The target is the Microcin J25-processing protein McjB C-terminal domain-containing protein from Bacillota, possibly a single domain of it.

Target sequence: MKLARKLRLLLGLDKTALLSYLEAFLLLGWARTLLFRKFSKVAPSLGERGQETGRESDSALTPSMWRVAHSIQTVSQYTPWDSKCLVRAIAGMKMLERRGIGSTLYLGTAKDEDGKLIAHAWLRSGSHYISGAEVMDRFVVVDKFAKSAGTRSITEVSHDW

Starting nanobody, numbered sequentially along the chain: QVQLVESGGGSVQPGESLRLSCQASGRISSFNSMAWYRQAPGKQRELVARIFREGTLLYGDSAWGRFTISRDNTRNTVYLQMTSLNVEDTAVYYCNGGIRKGPPSINVVDYWGRGTQVTVSS

This is the structural model for those sequences.
Amino acid sequence: MKLARKLRLLLGLDKTALLSYLEAFLLLGWARTLLFRKFSKVAPSLGERGQETGRESDSALTPSMWRVAHSIQTVSQYTPWDSKCLVRAIAGMKMLERRGIGSTLYLGTAKDEDGKLIAHAWLRSGSHYISGAEVMDRFVVVDKFAKSAGTRSITEVSHDW
Amino acid sequence: QVQLVESGGGSVQPGESLRLSCQASGRISSFNSMAWYRQAPGKQRELVARIFREGTLLYGDSAWGRFTISRDNTRNTVYLQMTSLNVEDTAVYYCNGGIRKGPPSINVVDYWGRGTQVTVSS
Repeated sequence: MKLARKLRLLLGLDKTALLSYLEAFLLLGWARTLLFRKFSKVAPSLGERGQETGRESDSALTPSMWRVAHSIQTVSQYTPWDSKCLVRAIAGMKMLERRGIGSTLYLGTAKDEDGKLIAHAWLRSGSHYISGAEVMDRFVVVDKFAKSAGTRSITEVSHDW
Repeated sequence: QVQLVESGGGSVQPGESLRLSCQASGRISSFNSMAWYRQAPGKQRELVARIFREGTLLYGDSAWGRFTISRDNTRNTVYLQMTSLNVEDTAVYYCNGGIRKGPPSINVVDYWGRGTQVTVSS
């Protein structure tokens, strides 16, 4: 176990990084609890089904998008749950929403080498992939959900970082 | 058959910039994505940056904010602009191109260059 290494990393972080890790931890836990519900009841909360947000990004948002992607990746690598890709995508989408940044969650399917159906989820914001894209080429998109940037300004989001 | 040839590697001091180029023998627009990977001595190969056919981007954790992947379809070239280099960026950098071989399949065919050395030392 790498507990001592984890403690050194946490103690060495600035306040913004620590707050983002805490946020990711809480939202990963929240997103995990959604898996106890039928997906049909969760799906409306993910945004507009079958739609995508735009693929261009304001370069001013890149640090915020990186912080979300980094925090989700870092915190989630220690979660024990088999549905980590969907949990990551939902939590990341929520973190982006809290910053007024739109995103698109993709669901895809493929068959493994035994012919068994497998599924994957990934998240895109503007021109950048936030989570799950490393393997997305192996999957065919079967559903997508767009959550547009809210009416809250991008300036309001920057205060949380 | 497609060949990928990297260039632009070399030795630089910390804080300096370097631009890598990857020339393809075929049309790079035929790839689903093009990427840069790197492998430092004793470490596993890791993704640095990937650009997809539609122009979307995936960056490795160490590359956000410092490195930029881009492409020029008319020159069949993919670039990696590296800035603020440090000694931990010392590695062999590989160009990669991936082609999806059909409908819902795990078959992605990867093409790799032979690599270009980047060394950052004071």

All structures and binding outcomes here are computed predictions, and none has been measured experimentally.

The first step, Arg100Ile/Pro104His/Ser105Ala in CDR3, is computed to be strongly unfavorable, and the starting design remains the parent. Binder Arg100 hydrogen-bonds to the backbone of target Asp137 and Phe139, which an isoleucine side chain cannot do, while Pro104 rests on target Val140. The variant has no reliable placement, so the cause stays uncertain.

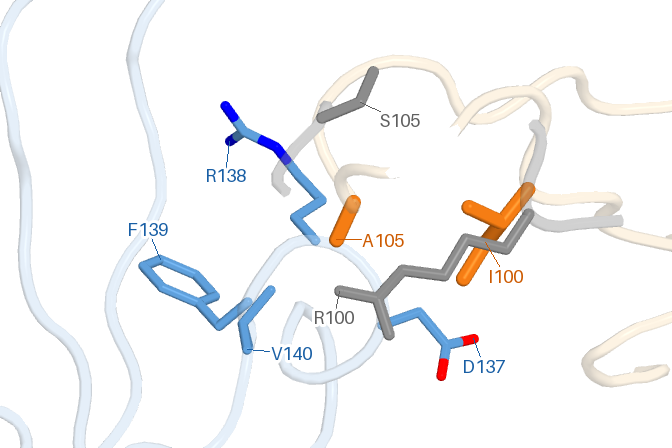
Ser105Ala and Arg100Ile near target Asp137, Arg138, Phe139 and Val140, with old side chains gray, new ones orange and target residues blue. Each close-up shows one of several predicted models, with close polar atoms joined by dashes; the text counts only contacts that most of the models share.

Ser33Asn/Leu58Glu/Ser105Leu is also computed to be very unfavorable and is dropped. Both serines only graze the target, but Leu58 in CDR2 lies against target Ala133 and Glu134. A glutamate there might be repelled, although no dependable pose emerges to show it.

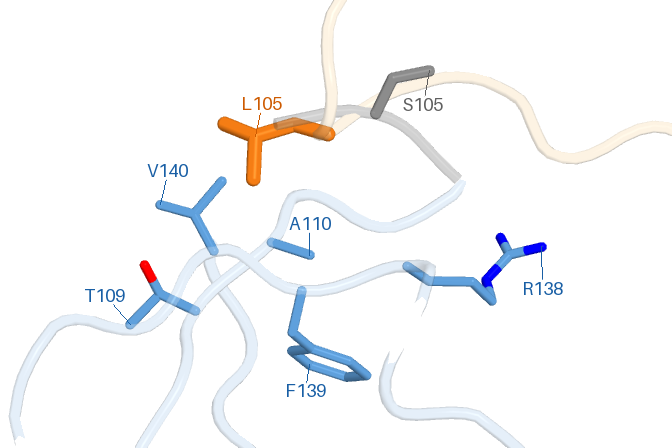
Ser105Leu near target Ala110, Arg138 and Val140.

Met34Val/Ile106Ser/Asp110Glu is computed to be neutral, so the parent stays. None of these positions holds a steady target contact before or after, which fits the result, though binder Thr56 picks up contacts elsewhere.

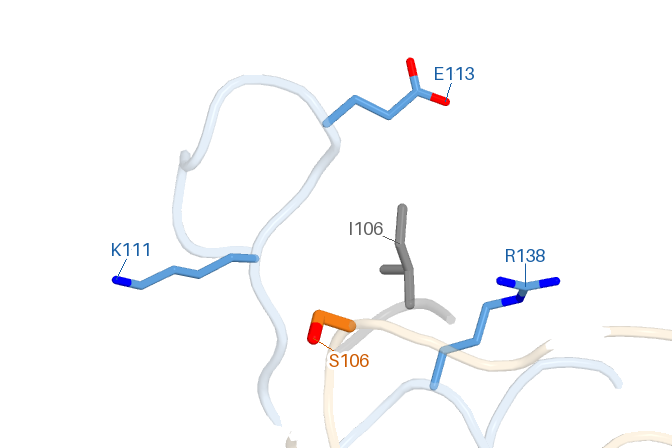
Ile106Ser near target Lys111, Glu113 and Arg138.

Glu54Ile/Pro103Glu/Asp110Glu is computed to be favorable and becomes the parent. The contacts do not readily explain why. Position 54 in CDR2 gives up its hydrogen bond to target Tyr129, and neither new CDR3 glutamate engages the target steadily. The visible gain is indirect, with binder Ile106 settling against target Asp112.

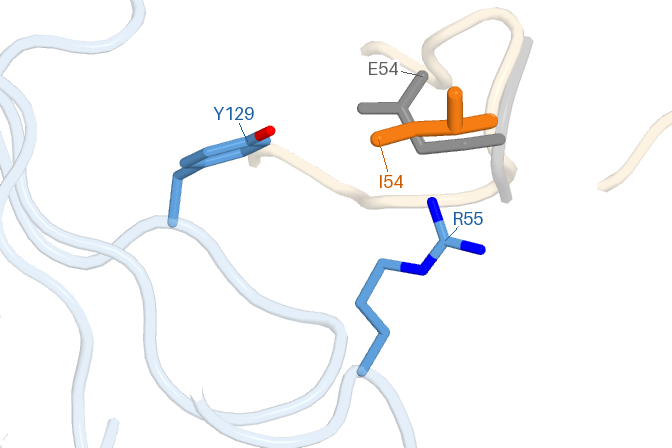
Glu54Ile beside target Arg55 and Tyr129.

With Leu58Phe/Tyr59Phe/Pro104Tyr, the computed effect is strongly unfavorable, and the parent is kept. Binder Phe58 still meets target Tyr129, Ala133 and Glu134, and Phe59 still meets target His128. Tyr104 even extends its reach to target Ala110 and Lys111. Nothing here accounts for the decline, and more contact need not mean a better fit.

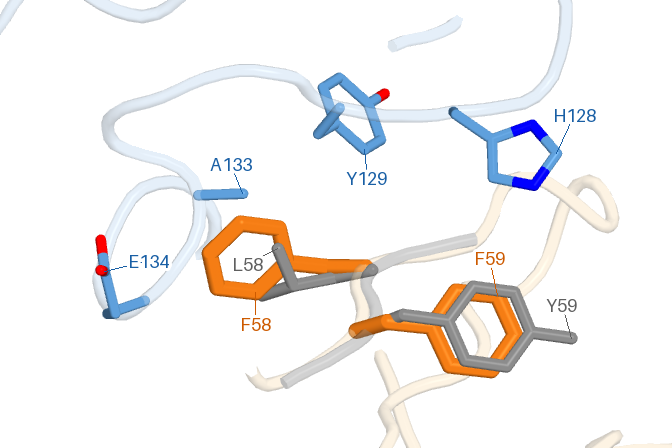
Leu58Phe and Tyr59Phe with target His128, Tyr129, Ala133 and Glu134.

Phe52Tyr/Leu58Met/Tyr59Ser, all in CDR2, is computed to be unfavorable and is set aside. Tyr52 preserves the ring's packing and adds a hydrogen bond to the backbone of target Ala133. However, Met58 loses target Tyr129, and little Ser59 hardly reaches target His128. The lost packing may outweigh the new bond.

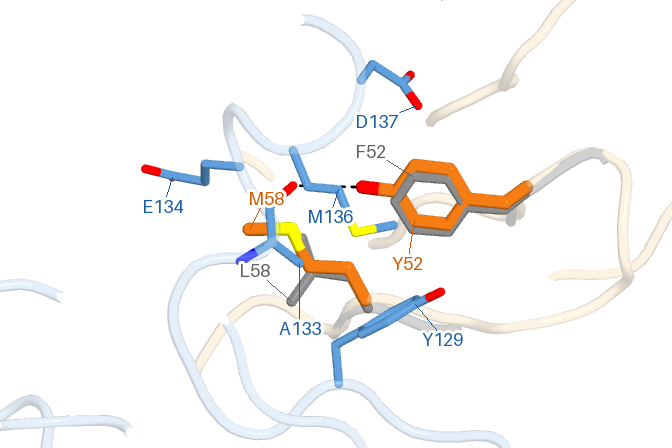
Phe52Tyr and Leu58Met with target Tyr129, Ala133, Glu134 and Met136.

Asn32Arg/Leu57Tyr/Val108Gln makes little computed difference and is not carried forward. Arg32 in CDR1 gains a hydrogen bond to the backbone of target Asp137, while Gln108 loses contact with that residue. Position 57 keeps its backbone hydrogen bonds to target Ser127 and Tyr129, a strand-like pairing that needs no particular side-chain group.

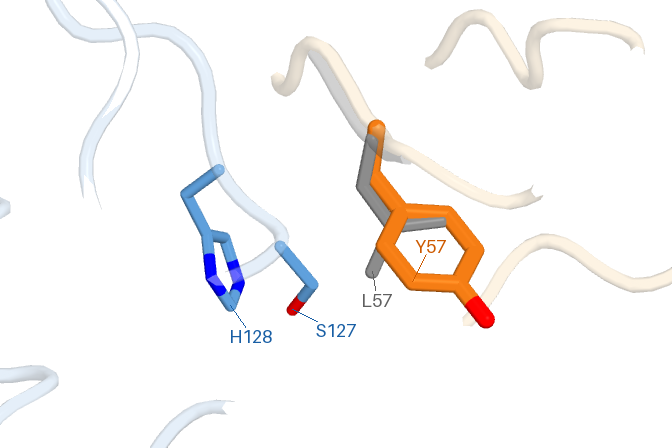
Leu57Tyr beside target Ser127 and His128.

Phe52His/Ile54Trp/Tyr59Asn is computed to be highly unfavorable, leaves no trustworthy pose and is discarded. In the parent, Phe52 lies on target Tyr129, Met136 and Asp137, and Tyr59 on target His128. Smaller, more polar residues may cover these surfaces poorly, and tryptophan adds bulk where Ile54 only brushes the target.

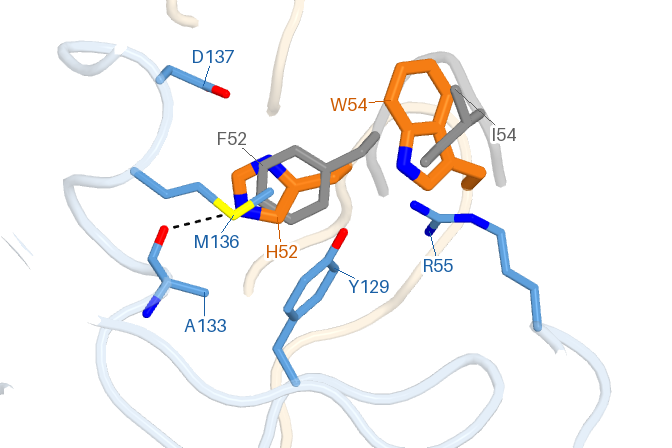
Phe52His and Ile54Trp near target Arg55, Tyr129 and Met136.

For Leu57Val/Arg100Gln/Pro104Phe, the computed result is sharply unfavorable, so the parent stands. The replacements affect the backbone pairing at binder position 57, the Arg100 hydrogen bond to target Phe139 and a light touch on target Val140. As in the earlier step that removed Arg100, the binder cannot be placed reliably, though both steps also changed Pro104.

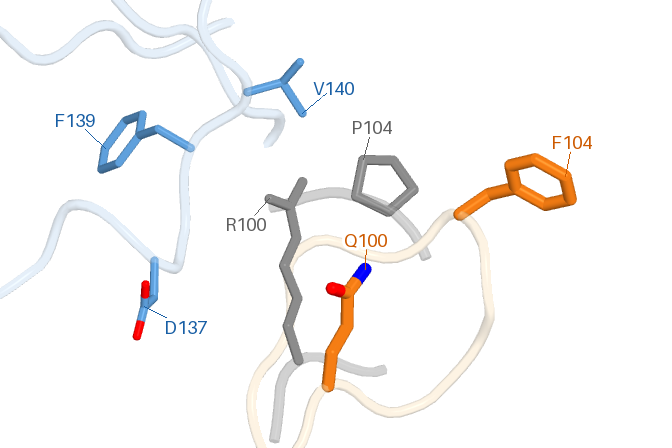
Pro104Phe and Arg100Gln, overlaid on the parent's pose, near target Asp137, Phe139 and Val140.

Phe52Met/Leu57Tyr/Ser105Val is computed to be strongly unfavorable, again without a settled pose, and is dropped. Tyr57 was tolerated in an earlier combination, so suspicion leans toward losing the flat Phe52 ring against target Tyr129 and Met136, or putting a branched side chain at 105, close to target Lys111.

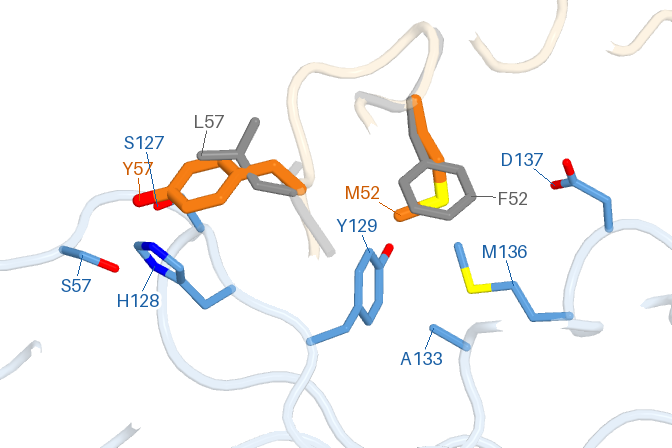
Phe52Met and Leu57Tyr, overlaid on the parent's pose, near target Ser127, His128, Tyr129 and Met136.

The computed effect of Ile54Ala/Leu57Phe/Val108Glu is very unfavorable, and the parent is retained. Val108 had rested on target Asp137 and Arg138, whereas Glu108 brings a negative charge close to that aspartate, a plausible source of repulsion. Ala54 no longer reaches target Tyr129, and binder Arg100 loses its backbone partner. Phe57 keeps the strand pairing and adds packing.

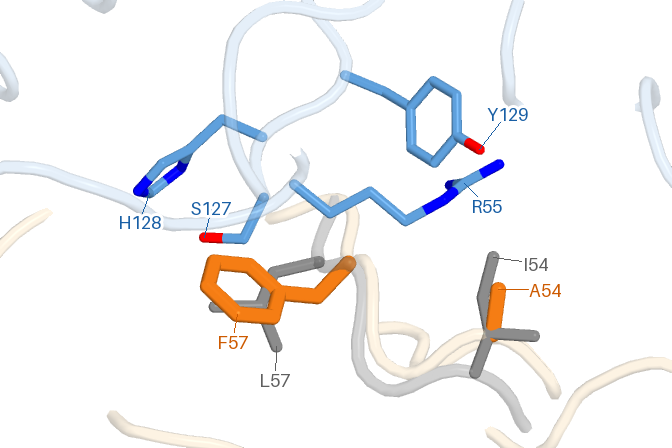
Leu57Phe and Ile54Ala with target Arg55, Ser127, His128 and Tyr129.

Ile54Asp/Thr56Gly/Ile106Ser is computed to be favorable and gives a new parent. Asp54 forms a salt bridge with target Arg55 and hydrogen-bonds to target Tyr129, while Gly56 gives up most of the threonine's contacts there. Ser106 trades packing on target Asp112 for hydrogen bonds with target Lys111 and Arg138, although Arg100 loses its bond to target Phe139. Ser106 appeared earlier in a neutral step, so the charge pairing at 54 is an appealing explanation, but it is not isolated.

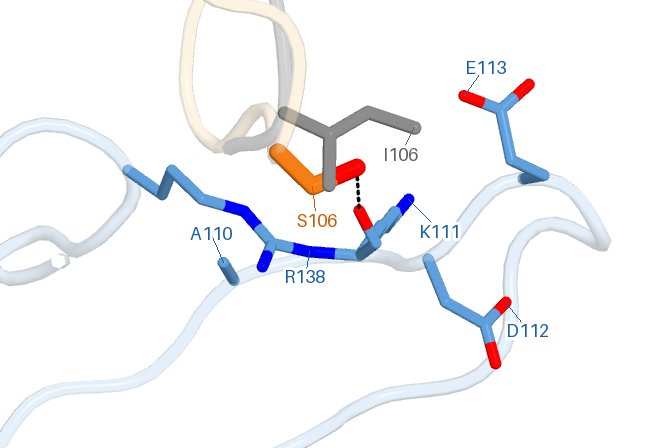
Ile106Ser near target Lys111, Asp112 and Arg138.

Pro104Arg/Ser105Thr/Val109Thr comes out as computationally neutral, leaving the parent in place. Arg104 hydrogen-bonds to the backbone of target Glu113, Thr105 pairs with the backbone of target Lys111, and Thr109 stays clear. Binder Glu103 gains a salt bridge while Ser106 loses its bond to target Arg138, so CDR3 seems to rearrange without net benefit.

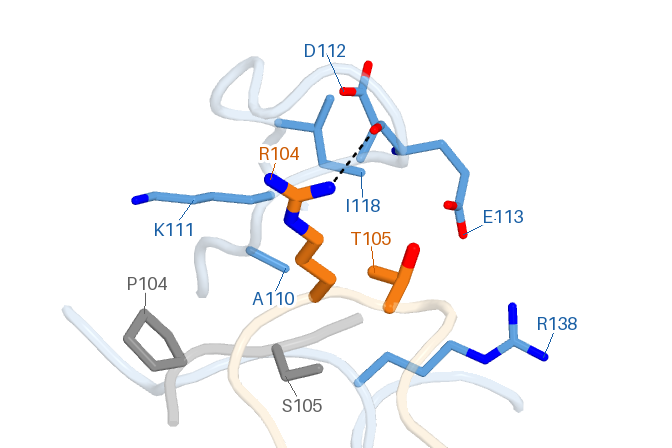
Ser105Thr and Pro104Arg near target Lys111, Glu113 and Arg138, with the parent overlaid on the new pose.

Gly98Ile/Pro104Arg/Asn107Asp is computed to be favorable and is adopted as the parent. Ile98 packs against target Asp137, where glycine offered no side chain. This time Arg104 forms a salt bridge with target Glu113, while Asp107 makes no steady contact. Binder Glu103 also pairs with the backbone of target Lys111, and Arg100 bonds to that of target Arg138. Given the previous step, any benefit from Arg104 probably depends on the surrounding loop.

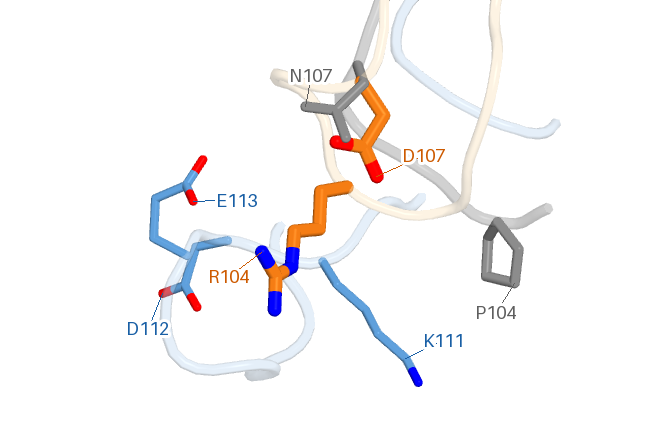
Pro104Arg and Asn107Asp near target Lys111, Asp112 and Glu113, with the earlier parent overlaid on the new pose.

Leu57Tyr/Arg104Phe/Ser105Asn is computed to be strongly unfavorable and is not kept. Phe104 still lies on target Lys111 but cannot form the salt bridge, while Asn105 retains its backbone bonds and adds packing. Tyr57 now touches target His128, and binder Tyr59 and Trp64 lose it, suggesting that the new ring displaces them in this parent.

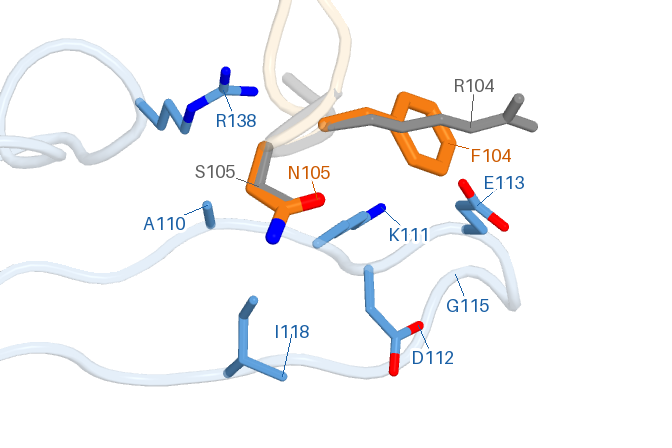
Ser105Asn and Arg104Phe with target Lys111, Glu113, Ile118 and Arg138.

Ser33Arg/Leu57Trp/Ile98Leu proves heavily unfavorable in the computation, so the parent holds. Arg33 turns a hydrogen bond with target Asp137 into a salt bridge, and Leu98 keeps its packing there. But Trp57 reaches target His128 as binder Tyr59 loses it, and framework Asp61 loses a hydrogen bond to target Trp66. Crowding at 57 is again plausible.

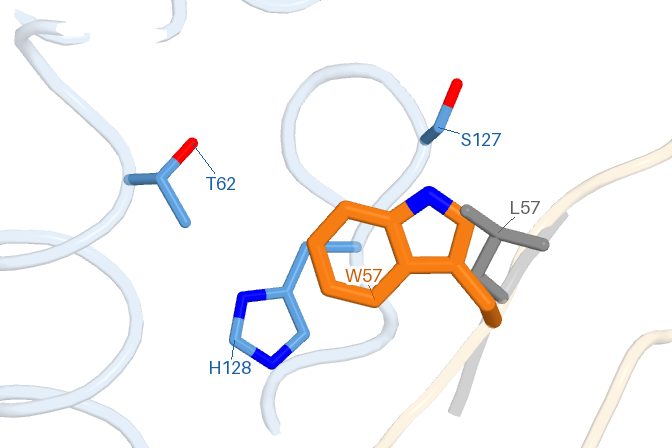
Leu57Trp near target Thr62, Ser127 and His128.

Phe52Met/Asp54Ser/Ser106Arg is computed to be very unfavorable and is discarded. Met52 covers less than the ring, missing target Ala133 and Asp137, and Ser54 keeps only a hydrogen bond to target Arg55. Arg106 forms a salt bridge with target Glu113, but binder Arg104 loses its own, so the bridge appears merely to change hands.

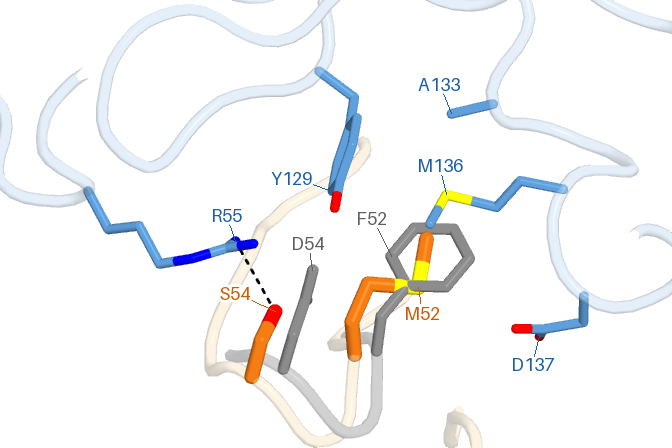
Phe52Met and Asp54Ser with target Arg55, Tyr129, Ala133, Met136 and Asp137.

For Gly56Leu/Arg104Ile/Ser106Leu, the computed outcome is strongly unfavorable, and the parent is unchanged. Both leucines add packing, at 56 around target Arg55 and Tyr129 and at 106 around target Ile118. Yet positions 104 and 106 both lose their polar links to target Glu113, and binder Asn32, Phe52 and Asp54 shed contacts. Hydrophobic bulk seems a poor exchange for these.

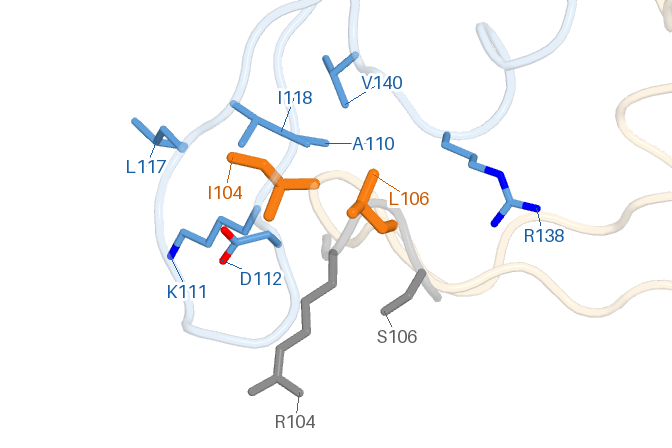
Ser106Leu and Arg104Ile with target Ala110, Lys111, Ile118 and Arg138.

The best design is therefore the parent from the Gly98Ile/Pro104Arg/Asn107Asp step, with predicted binding far more favorable than at the start and a confidently modelled interface. It carries Glu54Asp/Thr56Gly/Gly98Ile/Pro103Glu/Pro104Arg/Ile106Ser/Asn107Asp/Asp110Glu.

Final sequence: QVQLVESGGGSVQPGESLRLSCQASGRISSFNSMAWYRQAPGKQRELVARIFRDGGLLYGDSAWGRFTISRDNTRNTVYLQMTSLNVEDTAVYYCNGIIRKGERSSDVVEYWGRGTQVTVSS

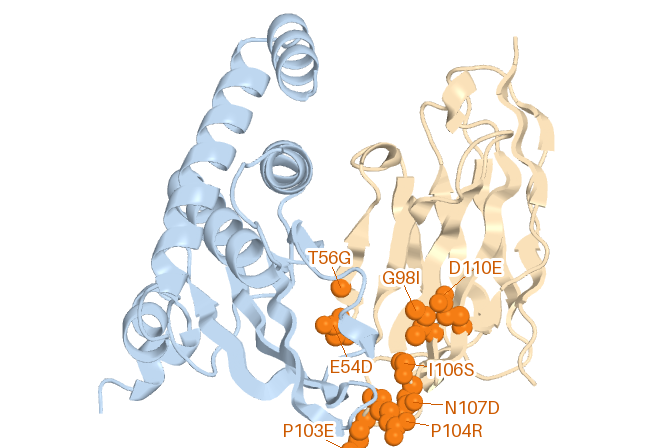
The final complex, with the target pale blue, the binder pale orange and side chains that differ from the start as orange spheres.

Since every step combines replacements, preferences at single positions remain inferences. In CDR2, the predictions favor a phenylalanine ring at 52 over target Tyr129 and Met136, and aspartate at 54 facing target Arg55, with glycine at 56. Leu57 supplies the backbone pairing, Leu58 covers target Ala133 and Glu134, and Tyr59 lies on target His128. Framework Asp61 and Trp64, never varied, hold the target helix around Trp66.

In CDR3, the predictions favor complementary charges, with Glu103 opposite target Lys111 and Arg104 opposite target Glu113, followed by small polar residues at 105 and 106. Arg100 and Val108 engage target Arg138, while Ile98 joins Asn32 and Ser33 of CDR1 around target Asp137. They argue against replacing Phe52 or Arg100, placing acid at 108 near target Asp137, crowding target His128 with a ring at 57, and trading the polar contacts with target Glu113 for hydrophobic bulk.